# Mutating a minibinder against a tRNA adenosine deaminase-associated protein

The target is a tRNA adenosine deaminase-associated protein from Actinomycetes, or possibly one domain of it.

Target sequence: MAVAEENAVDGFAITASRESGVWRCGVLPPAVLESVESCVRATRQQPGDGGALGLVNISDEFFVVIRAVGGGDDVRLLLSDATAALDWDFAADVAQRLDEDVDEDSAEDDLWPIGDLGILEDLGVSAGELRVIMDDVDLYADEMLGLIARRLGFAEEFAQALDTLPR

Starting binder: VTIKLRRPIQDIVERYVRTYRKKQREIAEEAARGGDVAEARRKLARIADKIEDTELGLVWPQKRRRRRAREAA

Structure prediction before any mutation:
């Protein structure tokens, strides 16, 4: 009965990059959420020293971290929930790029997360710390990204970027 | 922009319900052994919320509003 209040974007992609020790966050156009390649390309194009991060939230069900470093030659990926690859084209694309095959039997074995758990280690967030965030039963995907932003030192920039999104 | 699902909502919900039932049995078995199941029960409740949100067809802002309303209750 109620019309969907917004022709709503079912998530967001926020970039974080650092120049001269200062973090900047920007909201990517919602159209990038249509494909991982679009998100990767947009993240790679962000200015900054030492590469950029793409922080992607899909429907508060899972997140993806994209890391473009070293002049953008290599891209690193982390998918928070491998079982999302069963249900979401975006997550399936991430899994394919990681050369991971996720099926229902694997999902019953709790194959979370997949990809590069060390993706933020040189920035001061270890694989163990990421695992604690992702294992926290009380956090949703957008909240997990916010905690990551806090651990990395750009909580305020991340919150400001979020404030520009509908609702 | 609508983010594409790989299968009908009904099939996705069916998988979530199977997972819910499996974990519910595991909780009962662990509780029977005298184990601590508090975290597992919270995880189970999260699956139930996920099932409901999916059945209602909610998108991200709606999901967040519902979750905050449930937490405030």
């Amino acid at each position: 009965m109620a019309v969907a209040e917004e022709n709503a974007v079912d998530g967001f992609a926020i970039t974080a990059s650092r120049e001269s020790g200062v973090w900047r966050c920007g909201v990517l156009p919602p159209a990038v959420l249509e494909s991982v390649e679009s998100c990767v390309r947009a993240t790679r194009q962000q200015p900054g020293d030492g590469g950029a991060l793409g922080l992607v939230n899909i429907s508060d069900e899972f997140f993806v971290v994209i890391r473009a470093v070293g002049g953008g030659d290599d891209v690193r990926l982390l998918l928070s929930d491998a079982t999302a690859a069963l249900d979401w084209d975006f997550a399936a694309d991430v899994a394919q790029r990681l050369d991971e095959d996720v099926d229902e039997d694997s999902a019953e074995d709790d194959l979370w997360p997949i990809g590069d758990l060390g993706i933020l280690e040189d920035l001061g967030v270890s694989a163990g710390e990421l695992r604690v965030i992702m294992d926290d039963v009380d956090l949703y995907a957008d909240e997990m990204l916010g905690l990551i932003a806090r651990r990395l030192g750009f909580a305020e920039e991340f919150a400001q970027a979020l404030d520009t999104l509908p609702r | 922009v609508t983010i594409k699902l790989r299968r009908p909502i009904q099939d996705i919900v069916e998988r979530y319900v199977r997972t819910y039932r499996k974990k519910q049995r595991e909780i009962a078995e662990e509780a029977a052994r005298g184990g601590d199941v508090a975290e597992a029960r919270r995880k189970l409740a999260r699956i139930a919320d996920k099932i409901e949100d999916t059945e209602l067809g909610l998108v991200w802002p709606q999901k967040r509003r519902r979750r905050r309303a449930r937490e405030a209750a």

All structures and outcomes here are computed predictions, not measurements, and real binding may differ.

## 1. L58N

Can a binder loop trade leucine for polar asparagine? By the score, L58N is far inferior to the starting sequence, our working design. L58 only grazes target S59, yet the mutant cannot be placed confidently on the target. So slight a contact does not explain the loss.

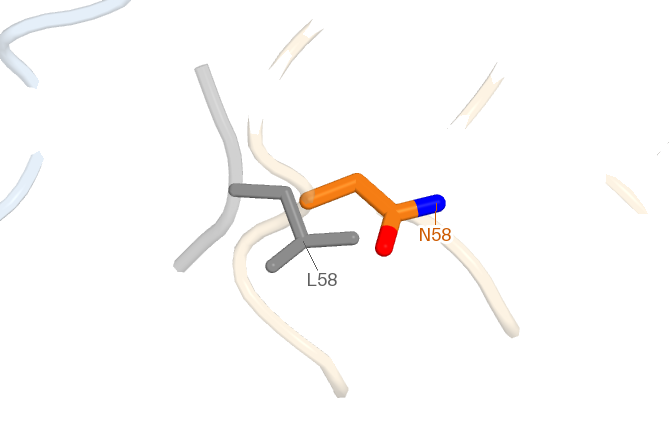
L58N, with the old side chain gray and the new one orange; target residues, blue in other close-ups, are too distant to appear. Each close-up shows one of several predicted models, with close polar atoms joined by dashes; the description keeps to bonds found in a majority of the models.

## 2. R46V

What if a long arginine in helix 2 becomes a short valine? R46V is inferior by the score. Binder R46 hydrogen-bonds to the backbone of target V137 and L139 and rests against Y140, whereas valine only touches V137. Losing those hydrogen bonds is a likely cost.

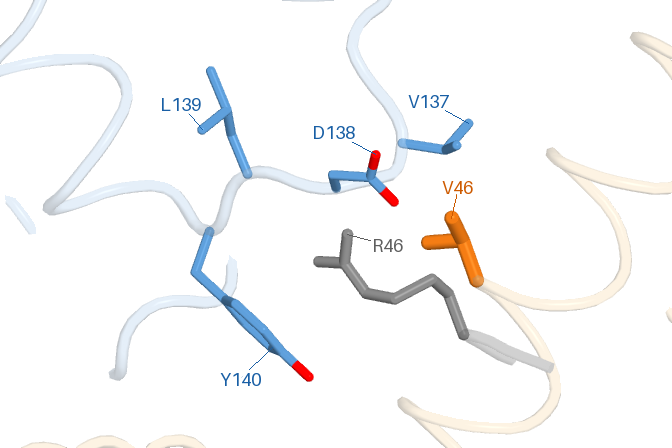
R46V beside target V137, D138, L139 and Y140.

## 3. Q62R

How does another positive charge in helix 3 fare? The score rates Q62R inferior. Q62 has no lasting target contact, while arginine forms a salt bridge with target E61 and a hydrogen bond to the S59 backbone. But the binder shifts, losing salt bridges to target D110 and D138, which may outweigh the gain.

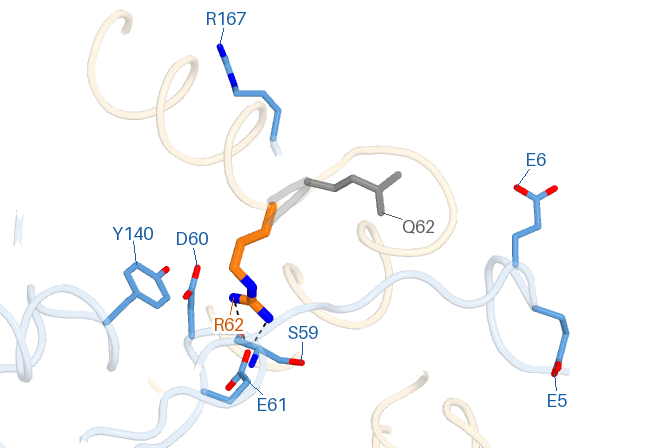
Q62R with target residues including S59, D60 and E61.

## 4. K63N

Can asparagine stand in for lysine at the next position? K63N comes out inferior. Binder K63 hydrogen-bonds to target S59 and pairs with E61. The shorter, neutral asparagine keeps neither partner and the pose changes, suggesting that reach and charge matter here.

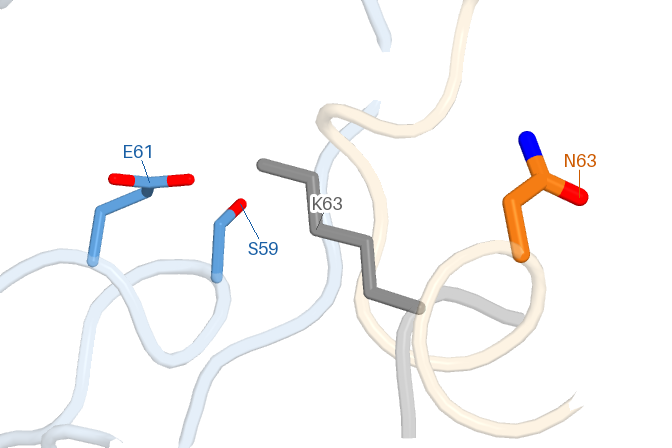
K63N near target S59 and E61.

## 5. R67P

What does proline do further along helix 3? R67P is far inferior by the score. Arginine bridges to target D60 and lies against Y140, while the mutant has no reliable placement. Proline removes the charge and tends to break helices, and either could be responsible.

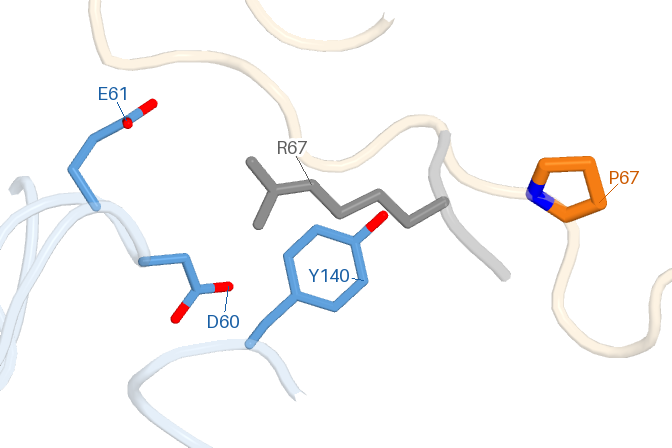
R67P laid onto the earlier pose, with target D60, E61 and Y140.

## 6. D49N

What follows from neutralizing an aspartate in helix 2? D49N proves inferior. Binder D49 merely brushes target Y140, and asparagine adds a hydrogen bond to the target V137 backbone. However, the binder moves, and its R42 and K43 lose their packing against V137, perhaps a poor exchange.

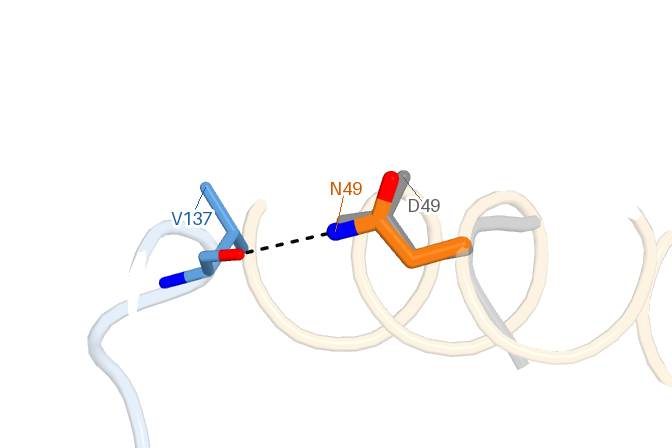
D49N and target V137, with the old binder laid onto the new pose.

## 7. W60H

Can histidine replace the tryptophan of helix 3? By the score, W60H is far inferior. W60 nestles among target D10, G11, F12, S59, D60 and L165, with hydrogen bonds to D60 and D142. No dependable pose emerges for the mutant, plausibly because the smaller ring cannot fill this site.

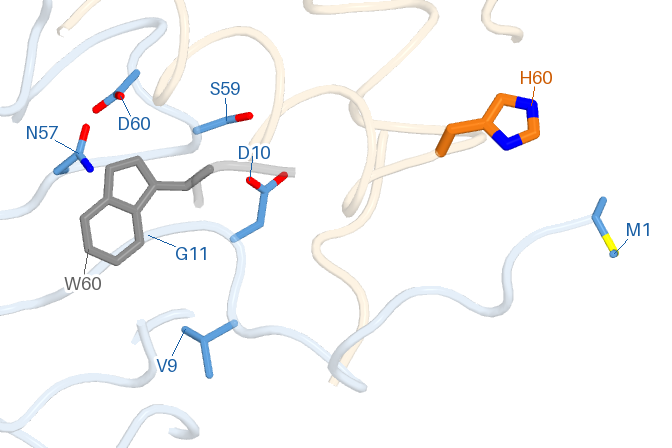
W60H laid onto the earlier pose, with target residues including D10, G11, S59 and D60.

## 8. R15E

What happens when a charge in helix 1 is reversed? The result, R15E, is far inferior. Binder R15 pairs with target D87 and touches L86 and E104; the mutant's position is uncertain. Glutamate would probably be repelled by these acidic neighbors. The working design is still the starting sequence.

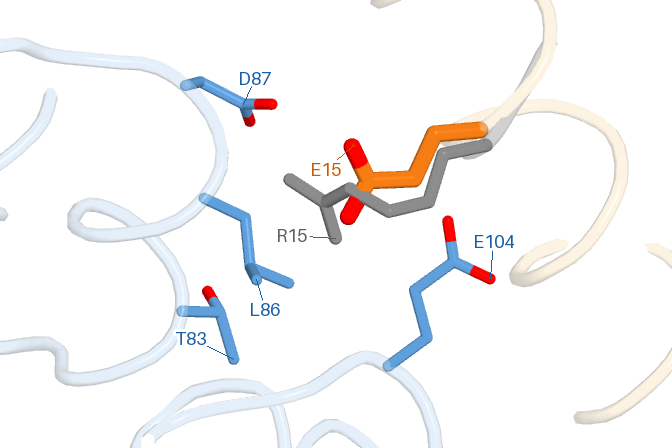
R15E among target T83, L86, D87 and E104.

## 9. K23H

And if a lysine later in helix 1 becomes histidine? K23H is superior by the score and enters the working design. The lysine's salt bridge to target D110 gives way to a faint touch, while binder K43 takes over the pairing with D110. Binder R65 also gains a hydrogen bond to the target R167 backbone, so the benefit may be indirect.

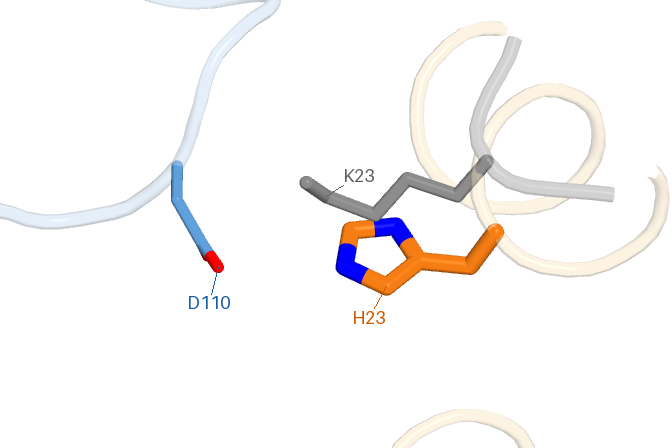
K23H next to target D110.

## 10. W60F

Would phenylalanine serve at binder position 60? W60F scores as far inferior to the new working design. Tryptophan's broad packing and its hydrogen bond to target D60 vanish, the binder shifts, and phenylalanine finds no stable partner. Taken with histidine, this suggests that an aromatic ring alone is not enough.

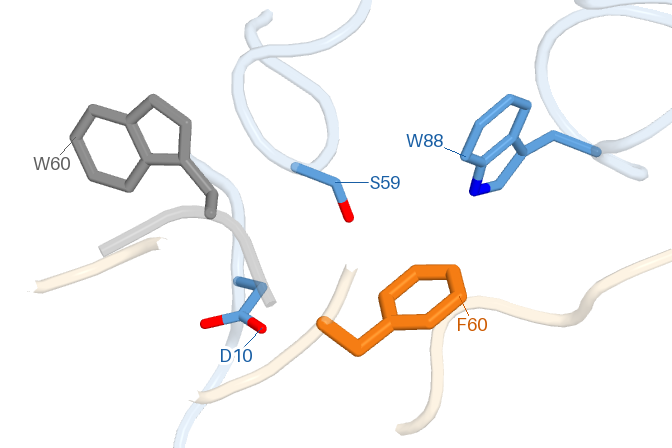
W60F with target D10, S59 and W88, the old binder laid onto the new pose.

## 11. K43R

Are lysine and arginine interchangeable in helix 2? Here they are not: K43R is far inferior. Both touch target V137, but arginine lacks the salt bridge to D110, and binder W60 loses contact with target G11 and S59. The same charge in a different shape apparently fits less well.

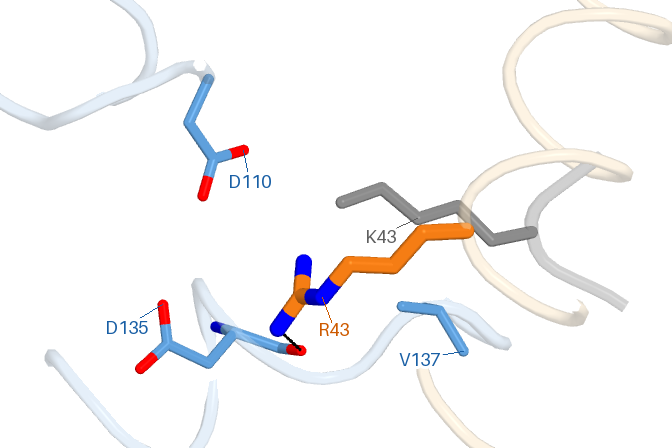
K43R with target D110, D135 and V137.

## 12. R46L

How does leucine do at binder position 46? The score marks R46L far inferior. In the working design, arginine hydrogen-bonds to target Y140 as well as the V137 and L139 backbone. Leucine's side chain can make no such bonds, which may be why the mutant lacks a convincing pose.

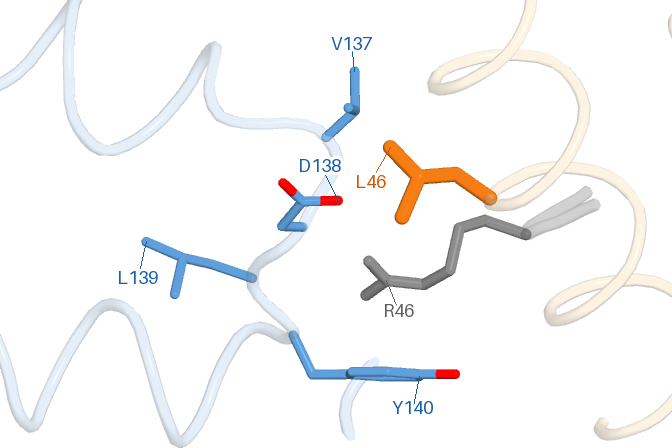
R46L laid onto the earlier pose, beside target V137, D138, L139 and Y140.

## 13. R15Y

Does tyrosine suit binder position 15? R15Y is far inferior by the score. Arginine touches target L86 and pairs with D87, whereas the mutant cannot be positioned with confidence. Since a neutral replacement fails as an acidic one does, the positive charge itself probably matters.

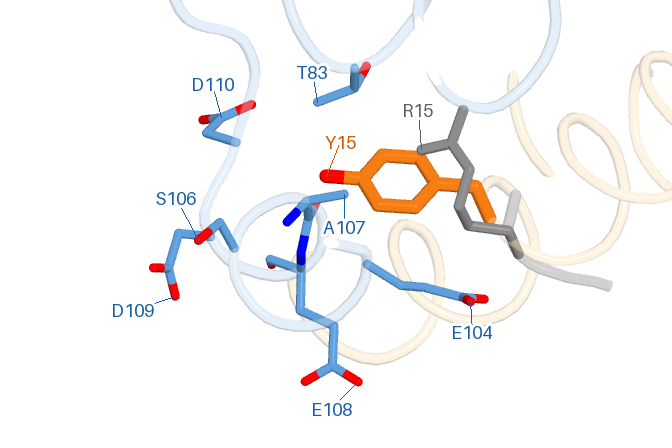
R15Y laid onto the earlier pose, with target residues including T83, E104 and E108.

## 14. K63L

What about a hydrophobic residue at binder position 63? K63L turns out far inferior. Like asparagine, leucine gives up the bonds to target S59 and E61. Binder W60 also loses its packing against target D10, G11 and F12, so the lysine may help keep the tryptophan seated.

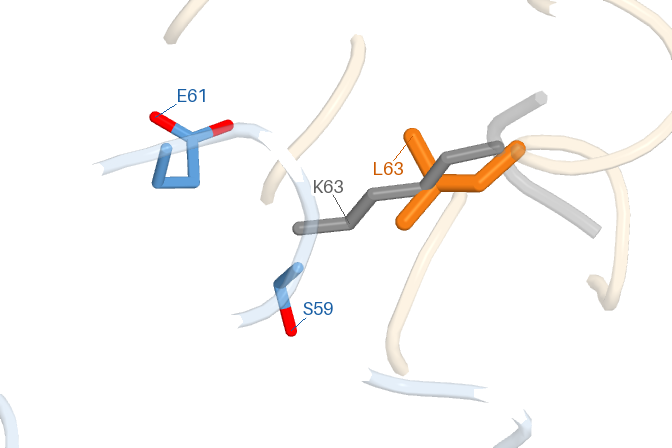
K63L near target S59 and E61.

## 15. D49L

Can leucine take the place of binder D49? By the score, D49L is far inferior. Either side chain only skims target Y140, so local contacts offer no explanation. As with asparagine, the binder shifts and its R42 loses the salt bridge to target D138, hinting that aspartate supports the pose indirectly.

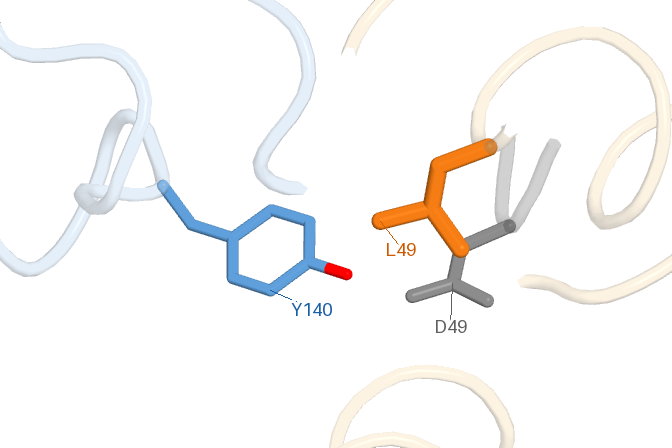
D49L beside target Y140.

## 16. R46M

Is long, flexible methionine a match for binder R46? R46M is far inferior. Methionine lies against target V137 and Y140 but makes none of arginine's hydrogen bonds. Valine, leucine and methionine together suggest that this target loop favors a charged hydrogen-bond donor over packing alone.

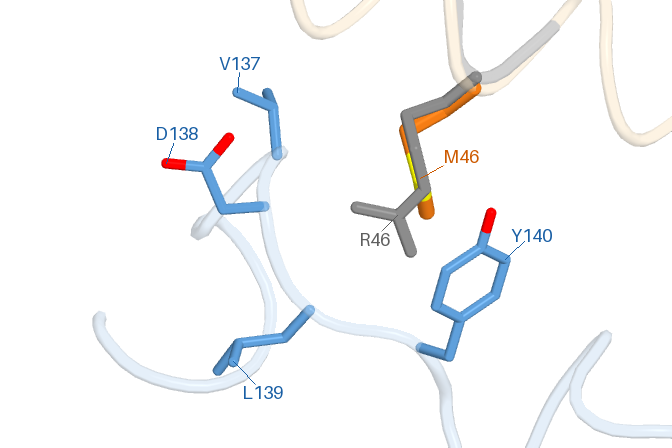
R46M with target V137, D138, L139 and Y140.

## 17. V59T

What if a methyl group becomes a hydroxyl in the loop before helix 3? V59T is far superior by the score and joins K23H in the working design. Valine scarcely reaches target A8, V9 and D10, while threonine settles against D10.

The binder also repositions: its I12 meets target W88, its R15 trades target L86 for T83, and its Y16 hydrogen-bonds to target E61. A small polar residue may suit the acidic D10 better, though much of the gain could come from the wider rearrangement.

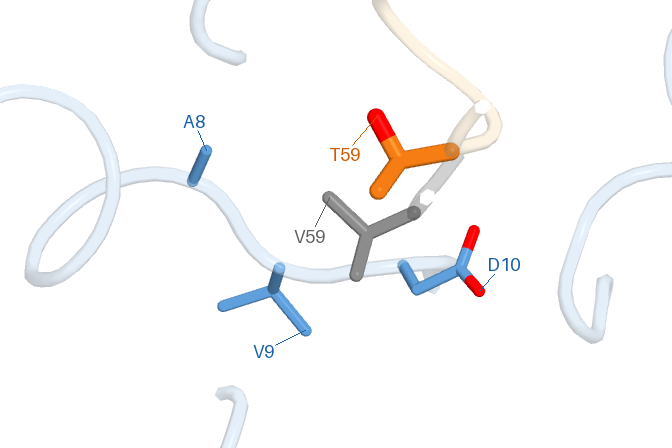
V59T near target A8, V9 and D10.

## 18. L5K

How is lysine received in the binder's opening loop? L5K is about level by the score and is not kept. Both side chains lean on target W88, so lysine's hydrocarbon stem presumably does leucine's job.

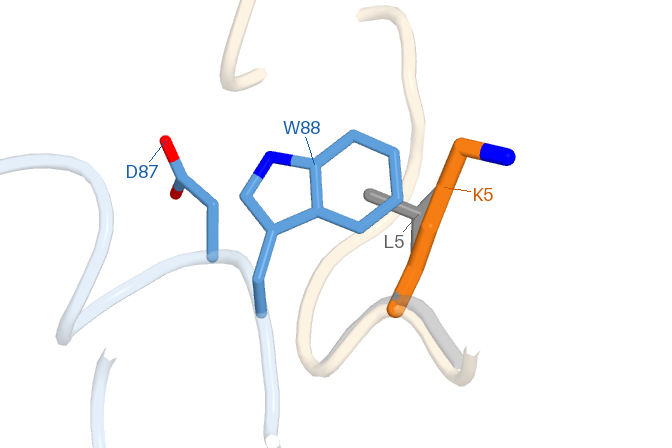
L5K beside target D87 and W88.

## 19. T54L

What comes of swapping a helix 2 threonine for leucine? T54L is inferior to the working design. Binder T54 hydrogen-bonds to target E61, while leucine holds no steady contact, and binder Y16 also stops packing against E61. The hydroxyl probably helps organize this patch.

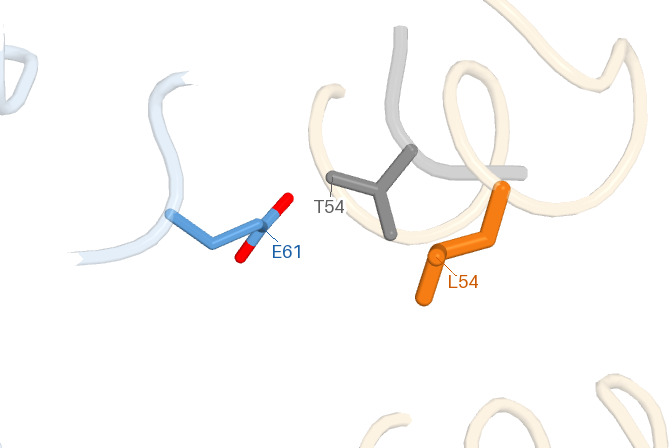
T54L next to target E61.

## What this target wants

The best design overall carries K23H/V59T. It is far superior to the start by the score, and its interface is predicted with confidence.

Final binder: VTIKLRRPIQDIVERYVRTYRKHQREIAEEAARGGDVAEARRKLARIADKIEDTELGLTWPQKRRRRRAREAA

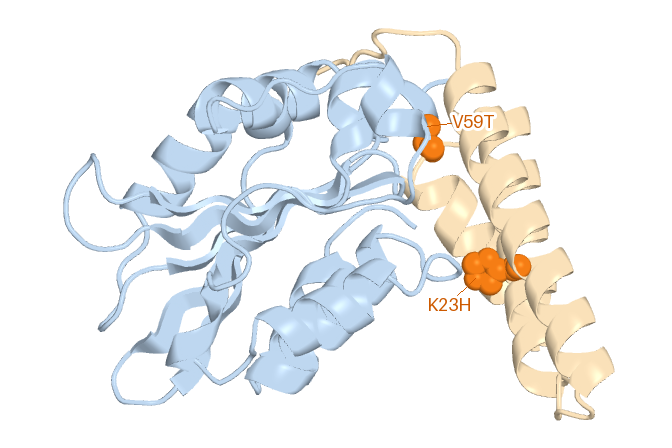
The final complex, with the target pale blue, the binder pale orange and the K23H/V59T side chains as orange spheres.

The predictions favor a large aromatic anchor supported by well-placed positive charges on this acidic target. Binder position 60 prefers tryptophan, which sits against target G11, F12, L162 and L165 and hydrogen-bonds to D142. In the final pose, binder R15 pairs with target D87, K43 with D136, R46 with D138 and E143, K63 with E61, and R67 with D60, D142 and E143. Threonine is favored at binder positions 54 and 59, beside target E61 and D10, and histidine is preferred to lysine at 23.

The binder's opening loop adds contacts, notably from I3 and R6 around target W88. Only its position 5 is tested, and that accepts either leucine or lysine.

The predictions disfavor shrinking the tryptophan, removing the charge at binder positions 15, 46 or 63, putting proline at 67 and swapping K43 for arginine. They also warn against assuming that a new salt bridge will help, or that residues with little target contact, such as binder D49 and L58, are free to change.